Single substitutions in a minibinder against a Streptomyces Aha1-like protein

The surface this binder covered consisted of a helix and the loops and strands beside it, with tyrosines and prolines lying among charged side chains. It belongs to the Activator of Hsp90 ATPase homologue 1/2-like C-terminal domain-containing protein from Streptomyces.

Target sequence: MWRQVRQPPSGGTVTASPADTTAPLVVRDLPAPPRLVHRAWTEADLLARWIGPRGYTVPRDTVTVEPYVGGRFDYCMVDAADDTHEDTTDRDRYWLRNHITELAAPHLLVLTSAPMPEYGTPAPVTTRIHLTPAPPGTRLTFTRPYPPDRRPGARATWTTSFDNLEALLHTLT

Starting binder, 63 residues: FNPDKLSPEELLELVDMLDEALRYLEENKDPNDPETKEVSAALAELWFRFVMKKARKAYEEAQ

Predicted complex (target, then binder):
């Protein structure tokens, strides 16, 4: 099974099937049932509390989640410890703008980003959040493509967000 | 070691080195290995800040 690469050497000639699976970036067991984990992804009040990676916050007023196919899934990461005057501008805010392309509560959420060339993603990026029962909790299978040389750092960064998610889930149970 | 005292290029080289080290450790070590966890934590603190700032700067310079 081959991996879908969003940035092929020649523009537009890749015809890989959307159904083909890339390797998951993170697989993690979480201490909550699938419905509660799904709520943490789809309720804006909850999402804002955990999705920012270590060193970043996500202000609640930047979060929009419309939990239906075609709905928005937007948030902005702000550097929590920025102490330089040059870094207090909008350039230190990192907007993530997505639309929900599949939603099957409590097991599946698929997001597709708008192109964000200013973040090195000039093409849409598909993120798949799959939640399966793993008693006494849930197995999160998180798939989002990155260039191969950037996968380790991306995994490390998302892992810090999922540490926050685990902490949030403990407060809800 | 103080990453605030490194030039942007030195910090990028550090991030690239940590990316490569973590790839090696993930391929060759148990995921719970202490060295793998330490490298992962160091990389997570630097990766997003530098990779995203560099991508944004390159985009702005191309405009």
């Amino acid at each position: 099974m081959w991996r879908q690469v969003r940035q092929p050497p020649s523009g537009g000639t890749v015809t890989a099937s959307p159904a083909d699976t890339t390797a998951p970036l993170v697989v993690r067991d979480l201490p909550a049932p699938p419905r509660l984990v799904h709520r943490a992804w789809t309720e804006a009040d909850l999402l804002a509390r955990w999705i920012g990676p270590r060193g970043y916050t996500v202000p609640r007023d930047t979060v929009t989640v419309e939990p239906y196919v075609g709905g928005r899934f937007d948030y902005c990461m702000v550097d929590a410890a920025d102490d330089t005057h040059e870094d207090t501008t909008d350039r230190d805010r990192y907007w993530l703008r997505n639309h929900i392309t599949e939603l099957a509560a409590p097991h599946l959420l698929v997001l597709t980003s708008a192109p964000m060339p200013e973040y090195g993603t000039p093409a849409p990026v598909t993120t798949r959040i799959h939640l399966t029962p793993a008693p006494p909790g849930t197995r999160l299978t998180f798939t989002r493509p990155y260039p191969p040389d950037r996968r380790p750092g991306a995994r490390a960064t998302w892992t810090t967000s999922f540490d926050n998610l685990e902490a949030l889930l403990h407060t809800l149970t | 070691f103080n990453p605030d005292k490194l030039s942007p290029e030195e910090l990028l080289e550090l991030v690239d080195m940590l990316d490569e080290a973590l790839r090696y450790l993930e391929e060759n070590k148990d995921p719970n290995d202490p060295e793998t966890k330490e490298v992962s934590a160091a990389l997570a603190e630097l990766w997003f800040r530098f990779v995203m700032k560099k991508a944004r700067k390159a985009y702005e310079e191309a405009q």

In the starting model, the binder's first helix lay along target residues Pro148 to Arg155. Its second helix ran from target Gly153 and Ala156, across Tyr56, Met77 and Tyr94, to the loop carrying Tyr119. Each round made one substitution in the current lead, meaning the best design up to that point. All structures and effects on binding were computed, not measured.

Round 1. E45F replaced Glu45 in the binder's second helix, which only grazed target Arg54. The substitution was predicted to diminish binding. The variant could not be placed reliably on the target, so its contacts offered no explanation. A rigid aromatic ring may have been hard to accommodate beside the Arg54 loop.

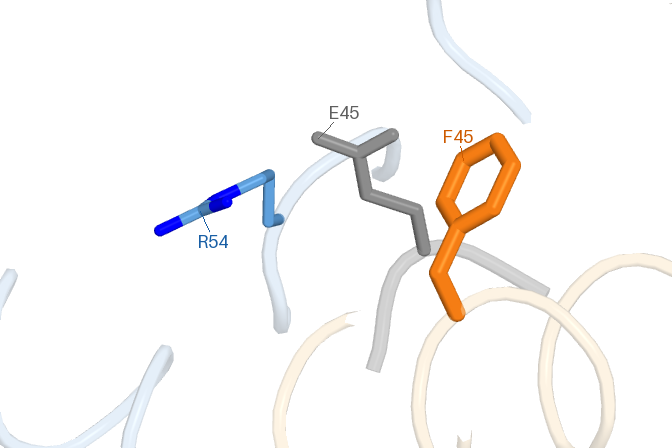
E45F overlaid on the earlier design's pose near target Arg54, with the old side chain gray, the new one orange and the target residue blue. In every panel, a dashed line is a polar contact in that particular model; the text goes by what most predictions agree on, which may be fewer bonds.

Round 2. E26L changed Glu26 in the binder's first helix, the salt-bridge partner of target Arg155. This variant was expected to be a weaker binder than the starting design. No dependable binding arrangement emerged. The loss of the charge pair need not have been the whole cause, since a greasy leucine may itself have suited this polar spot poorly.

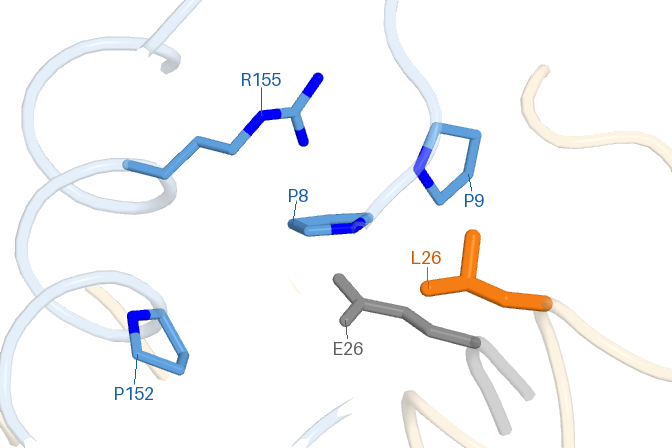
E26L with target Pro8, Pro9, Pro152 and Arg155.

Round 3. L22R put arginine in place of binder Leu22, which rested against target Pro152 from the first helix. The change was predicted to diminish binding, and it left the binder's placement uncertain. Leucine is a good match for the nonpolar ring of a proline, whereas arginine probably spoiled that match and brought a positive charge close to target Arg155.

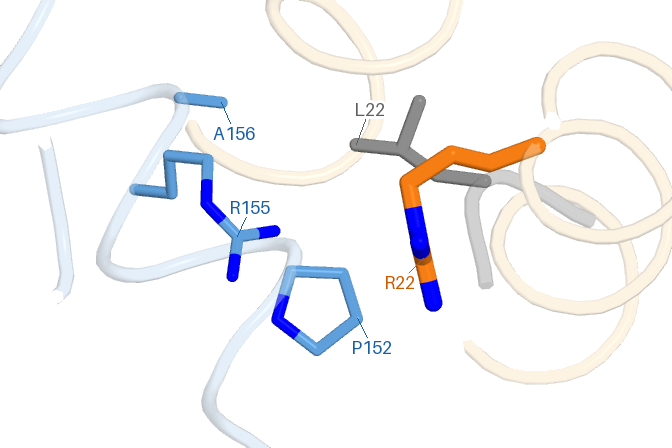
L22R overlaid on the earlier design's pose, with target Pro152, Arg155 and Ala156.

Round 4. A44G removed the methyl group of binder Ala44, which sat against target Ala156 from the second helix. The variant was expected to be a far stronger binder and became the current lead. The backbone of Gly44 hydrogen-bonded to target Thr157, and the binder shifted, bringing its Ala41 onto target Arg54 and its Leu43 onto target Ala156. There were apparent costs: binder Asp16 and Asp19 lost their salt bridges to target Arg150, Asp19 lost its hydrogen bond to target Gly153, and binder Asp4 approached the like charge of target Asp79. Glycine usually destabilizes a helix, but here a closer approach to the target's helix probably outweighed all of this.

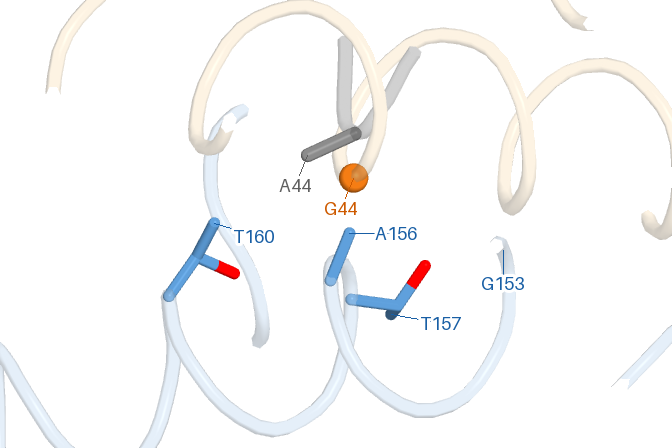
A44G with target Gly153, Ala156, Thr157 and Thr160.

Round 5. R23Q altered Arg23 in the binder's first helix, which had originally hydrogen-bonded to the backbone of target Pro148 but had no lasting partner in the A44G lead. Predicted binding stayed about the same, and the substitution was not kept. Gln23 merely brushed target Gln7, suggesting that one largely exposed polar residue had been exchanged for another.

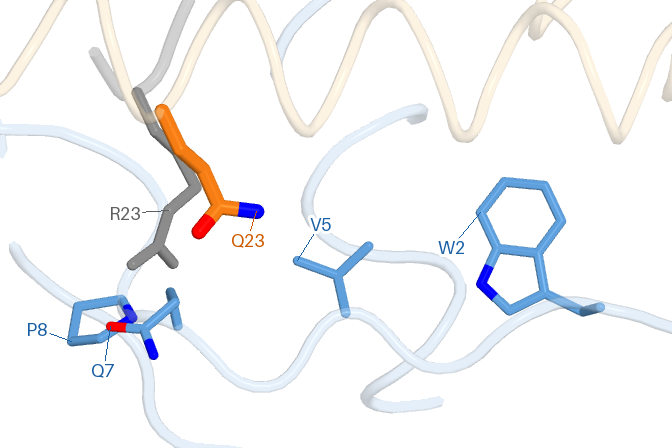
R23Q with target Trp2, Val5, Gln7 and Pro8.

Round 6. K54T replaced binder Lys54, a second-helix residue with no consistent hold on the target. The variant was expected to bind about as well as the current lead, which was retained. Thr54 found no partner either, although the binder moved. Its Arg49 gained a hydrogen bond to the backbone of target Gly55, its Tyr59 met target Pro117, and its Met52 left target Tyr56 and Asp92 for Tyr119. These gains and losses may have roughly cancelled.

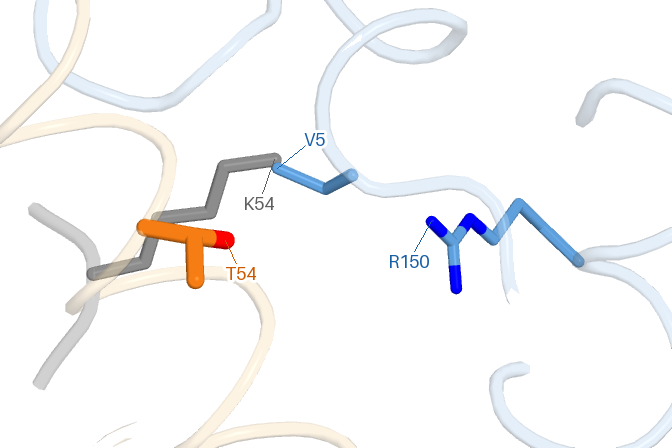
K54T with target Val5 and Arg150.

Round 7. F48H changed binder Phe48, whose ring projected from the second helix into a patch formed by target Pro53, Tyr56, Met77, Tyr94 and Thr157. It was predicted to diminish binding greatly. The modelling produced no trustworthy complex. Histidine is smaller and more polar than phenylalanine, so it plausibly covered too little of this mostly nonpolar patch while burying nitrogen atoms that needed partners.

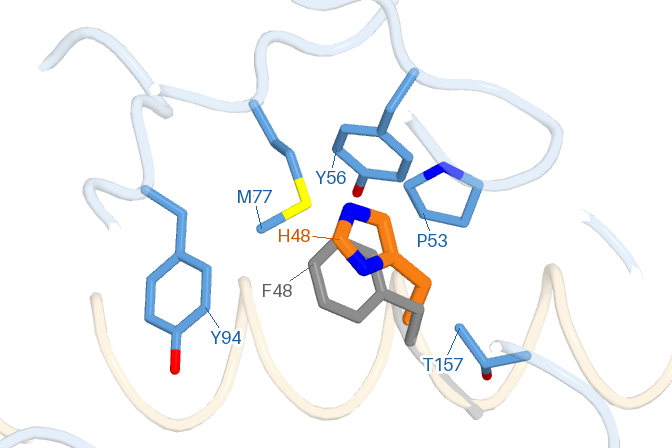
F48H overlaid on the earlier design's pose, with target Pro53, Tyr56, Met77, Tyr94 and Thr157.

Round 8. G44D added an acidic side chain at binder Gly44, where the backbone hydrogen-bonded to target Thr157. The result was expected to be a far weaker binder, and its position on the target could not be established. Given that even alanine had fared much worse than glycine, the likely problem was lack of room, perhaps compounded by the cost of removing water from a carboxylate.

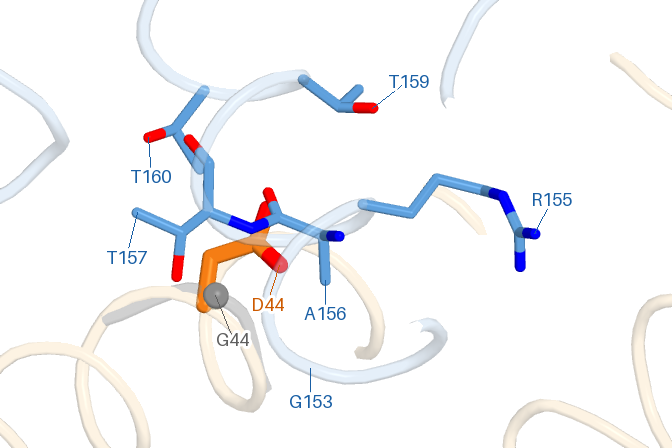
G44D overlaid on the earlier design's pose, with target residues including Gly153, Ala156, Thr157 and Thr160.

Round 9. D16W placed tryptophan at Asp16 in the binder's first helix, which had no persistent target contact in the current lead. This was predicted to diminish binding. Trp16 did not engage the target either, but the binder shifted. Its Phe48 lost target Tyr94 and its Met52 lost target Asp92, while its Arg49 and Arg56 gained hydrogen bonds to the backbones of target Gly55 and Arg91, respectively. These mixed, distant changes did not clearly explain the result.

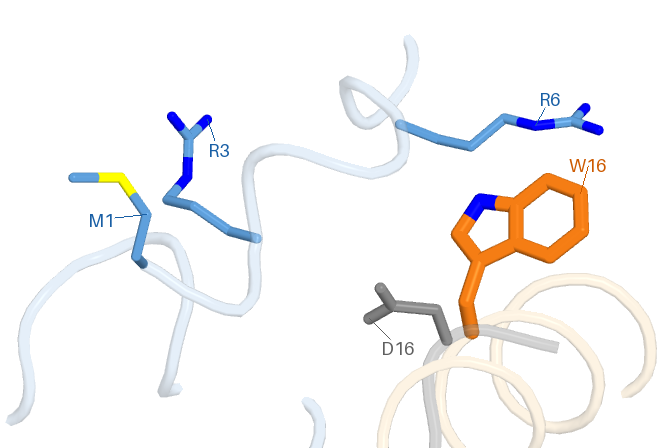
D16W with target Met1, Arg3 and Arg6.

Round 10. S40I replaced binder Ser40, which made only glancing contact with target Ala156 from the second helix. It was predicted to boost binding greatly, and A44G+S40I became the current lead. Ile40 nestled against target Trp2 and Ala156. The binder shifted so that its Val15 and Asp19 lay against target Arg150 and its Asp16 recovered the salt bridge to that arginine. Binder Asp4 also moved away from target Asp79, although binder Leu43 lost target Ala156 and binder Trp47 lost target Tyr146. Isoleucine probably filled a nonpolar space that serine could not, and the renewed first-helix contacts may have added to the gain.

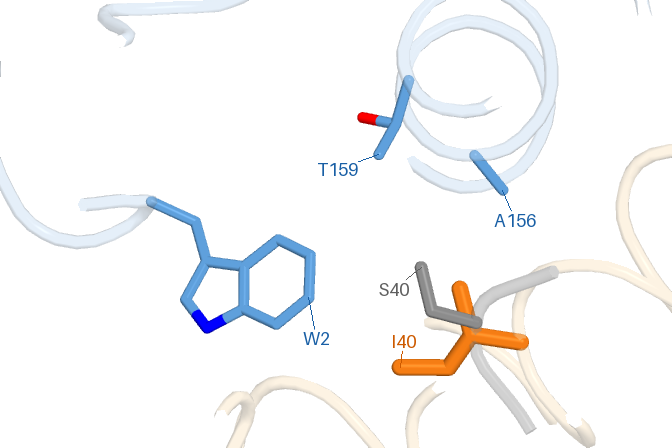
S40I with target Trp2, Ala156 and Thr159.

Round 11. E38L exchanged binder Glu38, which formed a salt bridge with target Arg54 from the second helix, for leucine. Binding was predicted to be essentially unchanged, so the current lead stood. Leu38 scarcely reached Arg54, and binder Asp16 came near the like-charged target Asp149. The bridge was apparently dispensable, perhaps because binder Glu45 also paired with that arginine.

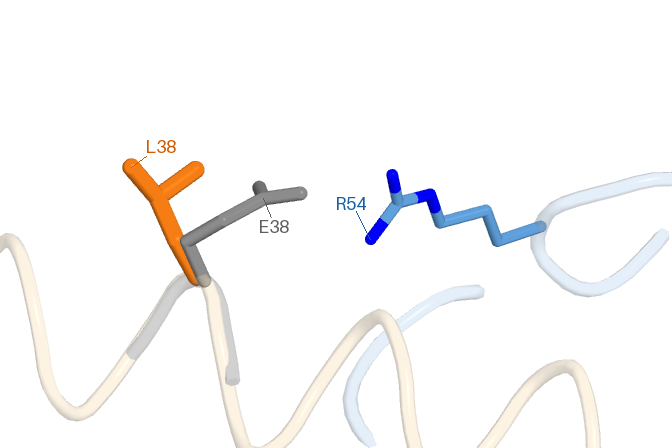
E38L beside target Arg54.

Round 12. F48R introduced arginine at binder Phe48, which in this lead contacted target Pro53, Tyr56, Met77 and Thr157. The variant was expected to be a comparable binder and was not carried forward. Arg48 still lay against Tyr56 and Thr157, though not the other two. Its long chain and flat guanidinium group can lie along a tyrosine ring while the charge reaches water, which histidine may have been too short to manage. The two substitutions were made in different leads, however, so the comparison was imperfect.

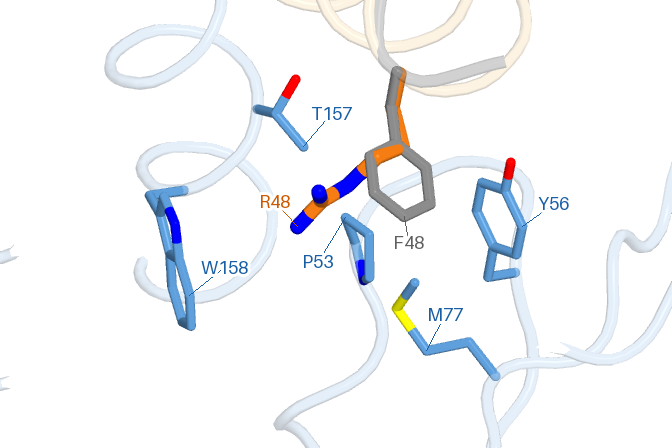
F48R with target Pro53, Tyr56, Met77, Thr157 and Trp158.

Round 13. A41S added a hydroxyl to binder Ala41, a second-helix residue resting on target Arg54. No appreciable change in binding was predicted, and alanine stayed. Ser41 kept the same contact, while binder Asp16 again drew near target Asp149. Either small side chain seemed to fit next to the flexible arginine.

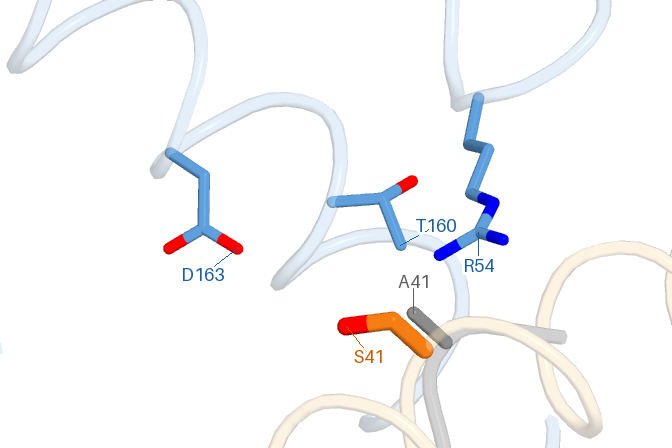
A41S with target Arg54, Thr160 and Asp163.

Round 14. R56K changed binder Arg56, late in the second helix. The arginine hydrogen-bonded to the backbones of target Arg91 and Arg93, leaned on target Arg91 and Tyr94, and shared a main-chain hydrogen bond with target Glu118. The lysine variant was expected to bind about equally well and was not adopted. Lys56 formed a salt bridge with target Asp92 instead, which may have compensated for the lost network.

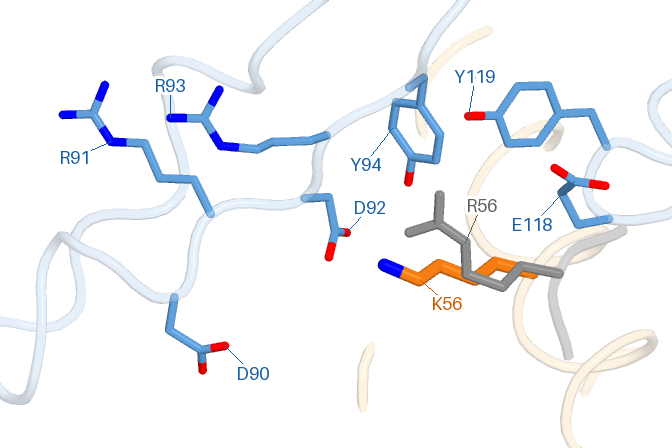
R56K with target Asp90 through Tyr94, Glu118 and Tyr119.

Round 15. D19I replaced Asp19 in the binder's first helix, which lay against target Asp149 and Arg150, formed a salt bridge with the latter, and hydrogen-bonded to the backbone of target Gly153. The substitution was predicted to diminish binding. Ile19 kept only the Asp149 contact. Binder Val15 and Asp16 also lost target Arg150, and binder Leu22 lost target Ala156. Binder Lys37 gained a salt bridge to target Asp163 but approached the positive target Arg28. The aspartate's polar bonds had probably helped hold the first helix in place in this lead.

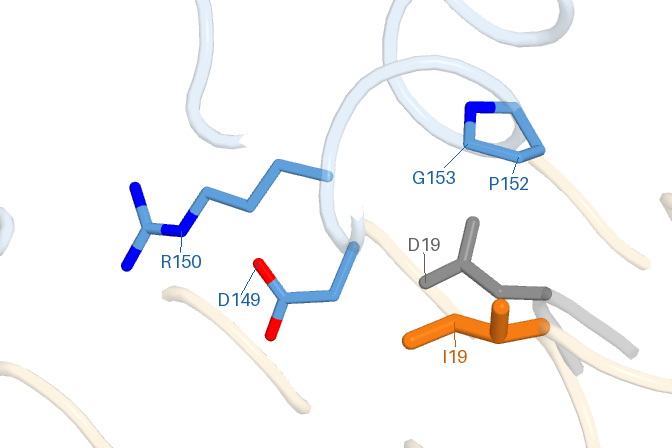
D19I with target Asp149, Arg150, Pro152 and Gly153.

Round 16. E27Y put tyrosine at binder Glu27, a first-helix residue that just skimmed target Arg3. Predicted binding was much the same, leaving the current lead in place. Tyr27 made no sustained contact, so the ring presumably had no target surface to settle on.

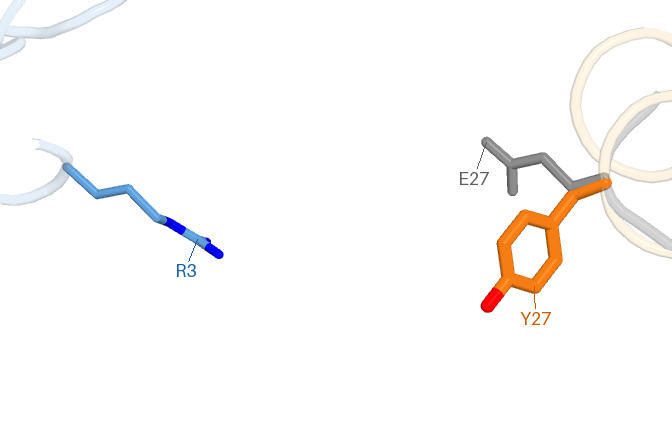
E27Y near target Arg3.

Round 17. E26N shortened and neutralized binder Glu26, which now lay against target Pro152 and Arg155 and still paired with the arginine's charge. The variant was expected to be neither a stronger nor a weaker binder, and glutamate was kept. Asn26 touched both residues only lightly, and binder Asp16 moved close to target Asp149. The salt bridge thus seemed unnecessary here. Polarity may explain why asparagine was tolerated when leucine was not, although the lead had also changed since round 2.

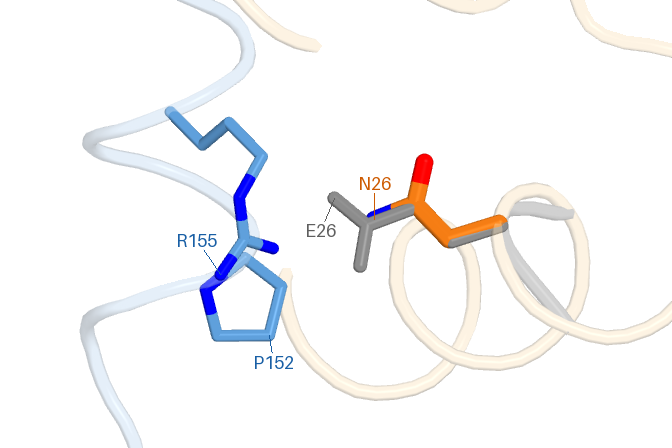
E26N with target Pro152 and Arg155, the earlier binder overlaid on the new pose.

Round 18. E45M revisited binder Glu45, which by now lay along target Arg54 and Gly55 and formed a salt bridge with the arginine. It was predicted to have little effect on binding and was not retained. Met45 preserved both packing contacts without the charge, while binder Ala41 lost target Arg54 and binder Asp16 neared target Asp149. A flexible, unbranched chain may have followed this loop better than the phenylalanine tried in the starting design.

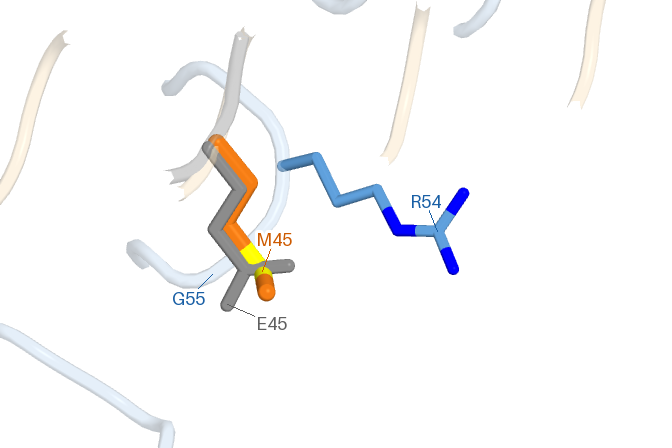
E45M with target Arg54 and Gly55.

Round 19. E27K reversed the charge of binder Glu27, whose only contact was the faint one with target Arg3. The variant was expected to bind much like the current lead, which it did not replace. Lys27 had no regular partner on the target. Together with the tyrosine result, this suggested a position facing mostly solvent.

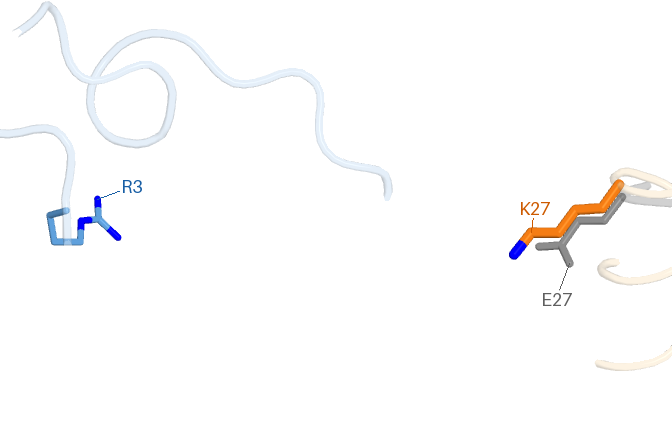
E27K near target Arg3.

The best design overall was A44G+S40I, which had a confidently modelled interface and was expected to be a far stronger binder than the starting design.

Final sequence: FNPDKLSPEELLELVDMLDEALRYLEENKDPNDPETKEVIAALGELWFRFVMKKARKAYEEAQ

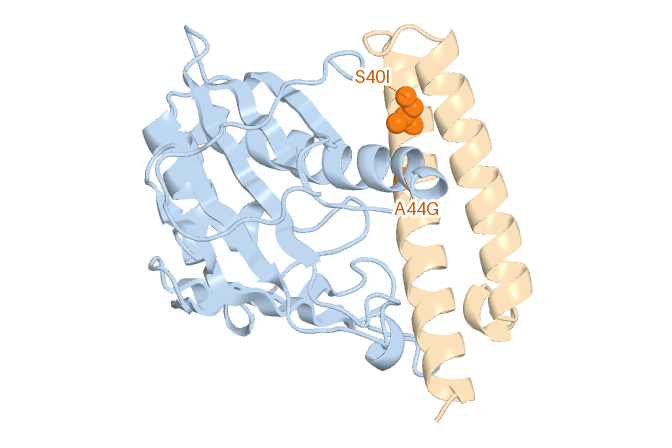
The final complex, with the target pale blue, the binder pale orange and the substituted positions of A44G+S40I as orange spheres.

Against this target, the predictions favored a close fit between the binder's second helix and the target helix carrying Ala156 and Thr157. That meant glycine at binder position 44 and a substantial nonpolar side chain, here isoleucine, at position 40. Binder position 48 called for a large side chain able to lie against target Tyr56, with either phenylalanine or arginine serving. On the binder's first helix, the predictions favored Asp19 facing target Arg150 and Gly153, nonpolar Leu22 on target Pro152, and a polar residue at position 26. Binder Trp47, Arg49, Met52 and Tyr59 also lined the interface, but their importance was not tested.

The binder substitutions to avoid were alanine or aspartate at 44, histidine at 48, isoleucine at 19, arginine at 22, leucine at 26, and bulky aromatics at 16 or 45, each judged only in the lead where it occurred. Binder positions 23, 27, 41, 54 and 56 tolerated the alternatives tried, and the salt bridges from positions 26, 38 and 45 could each be given up singly with little predicted effect.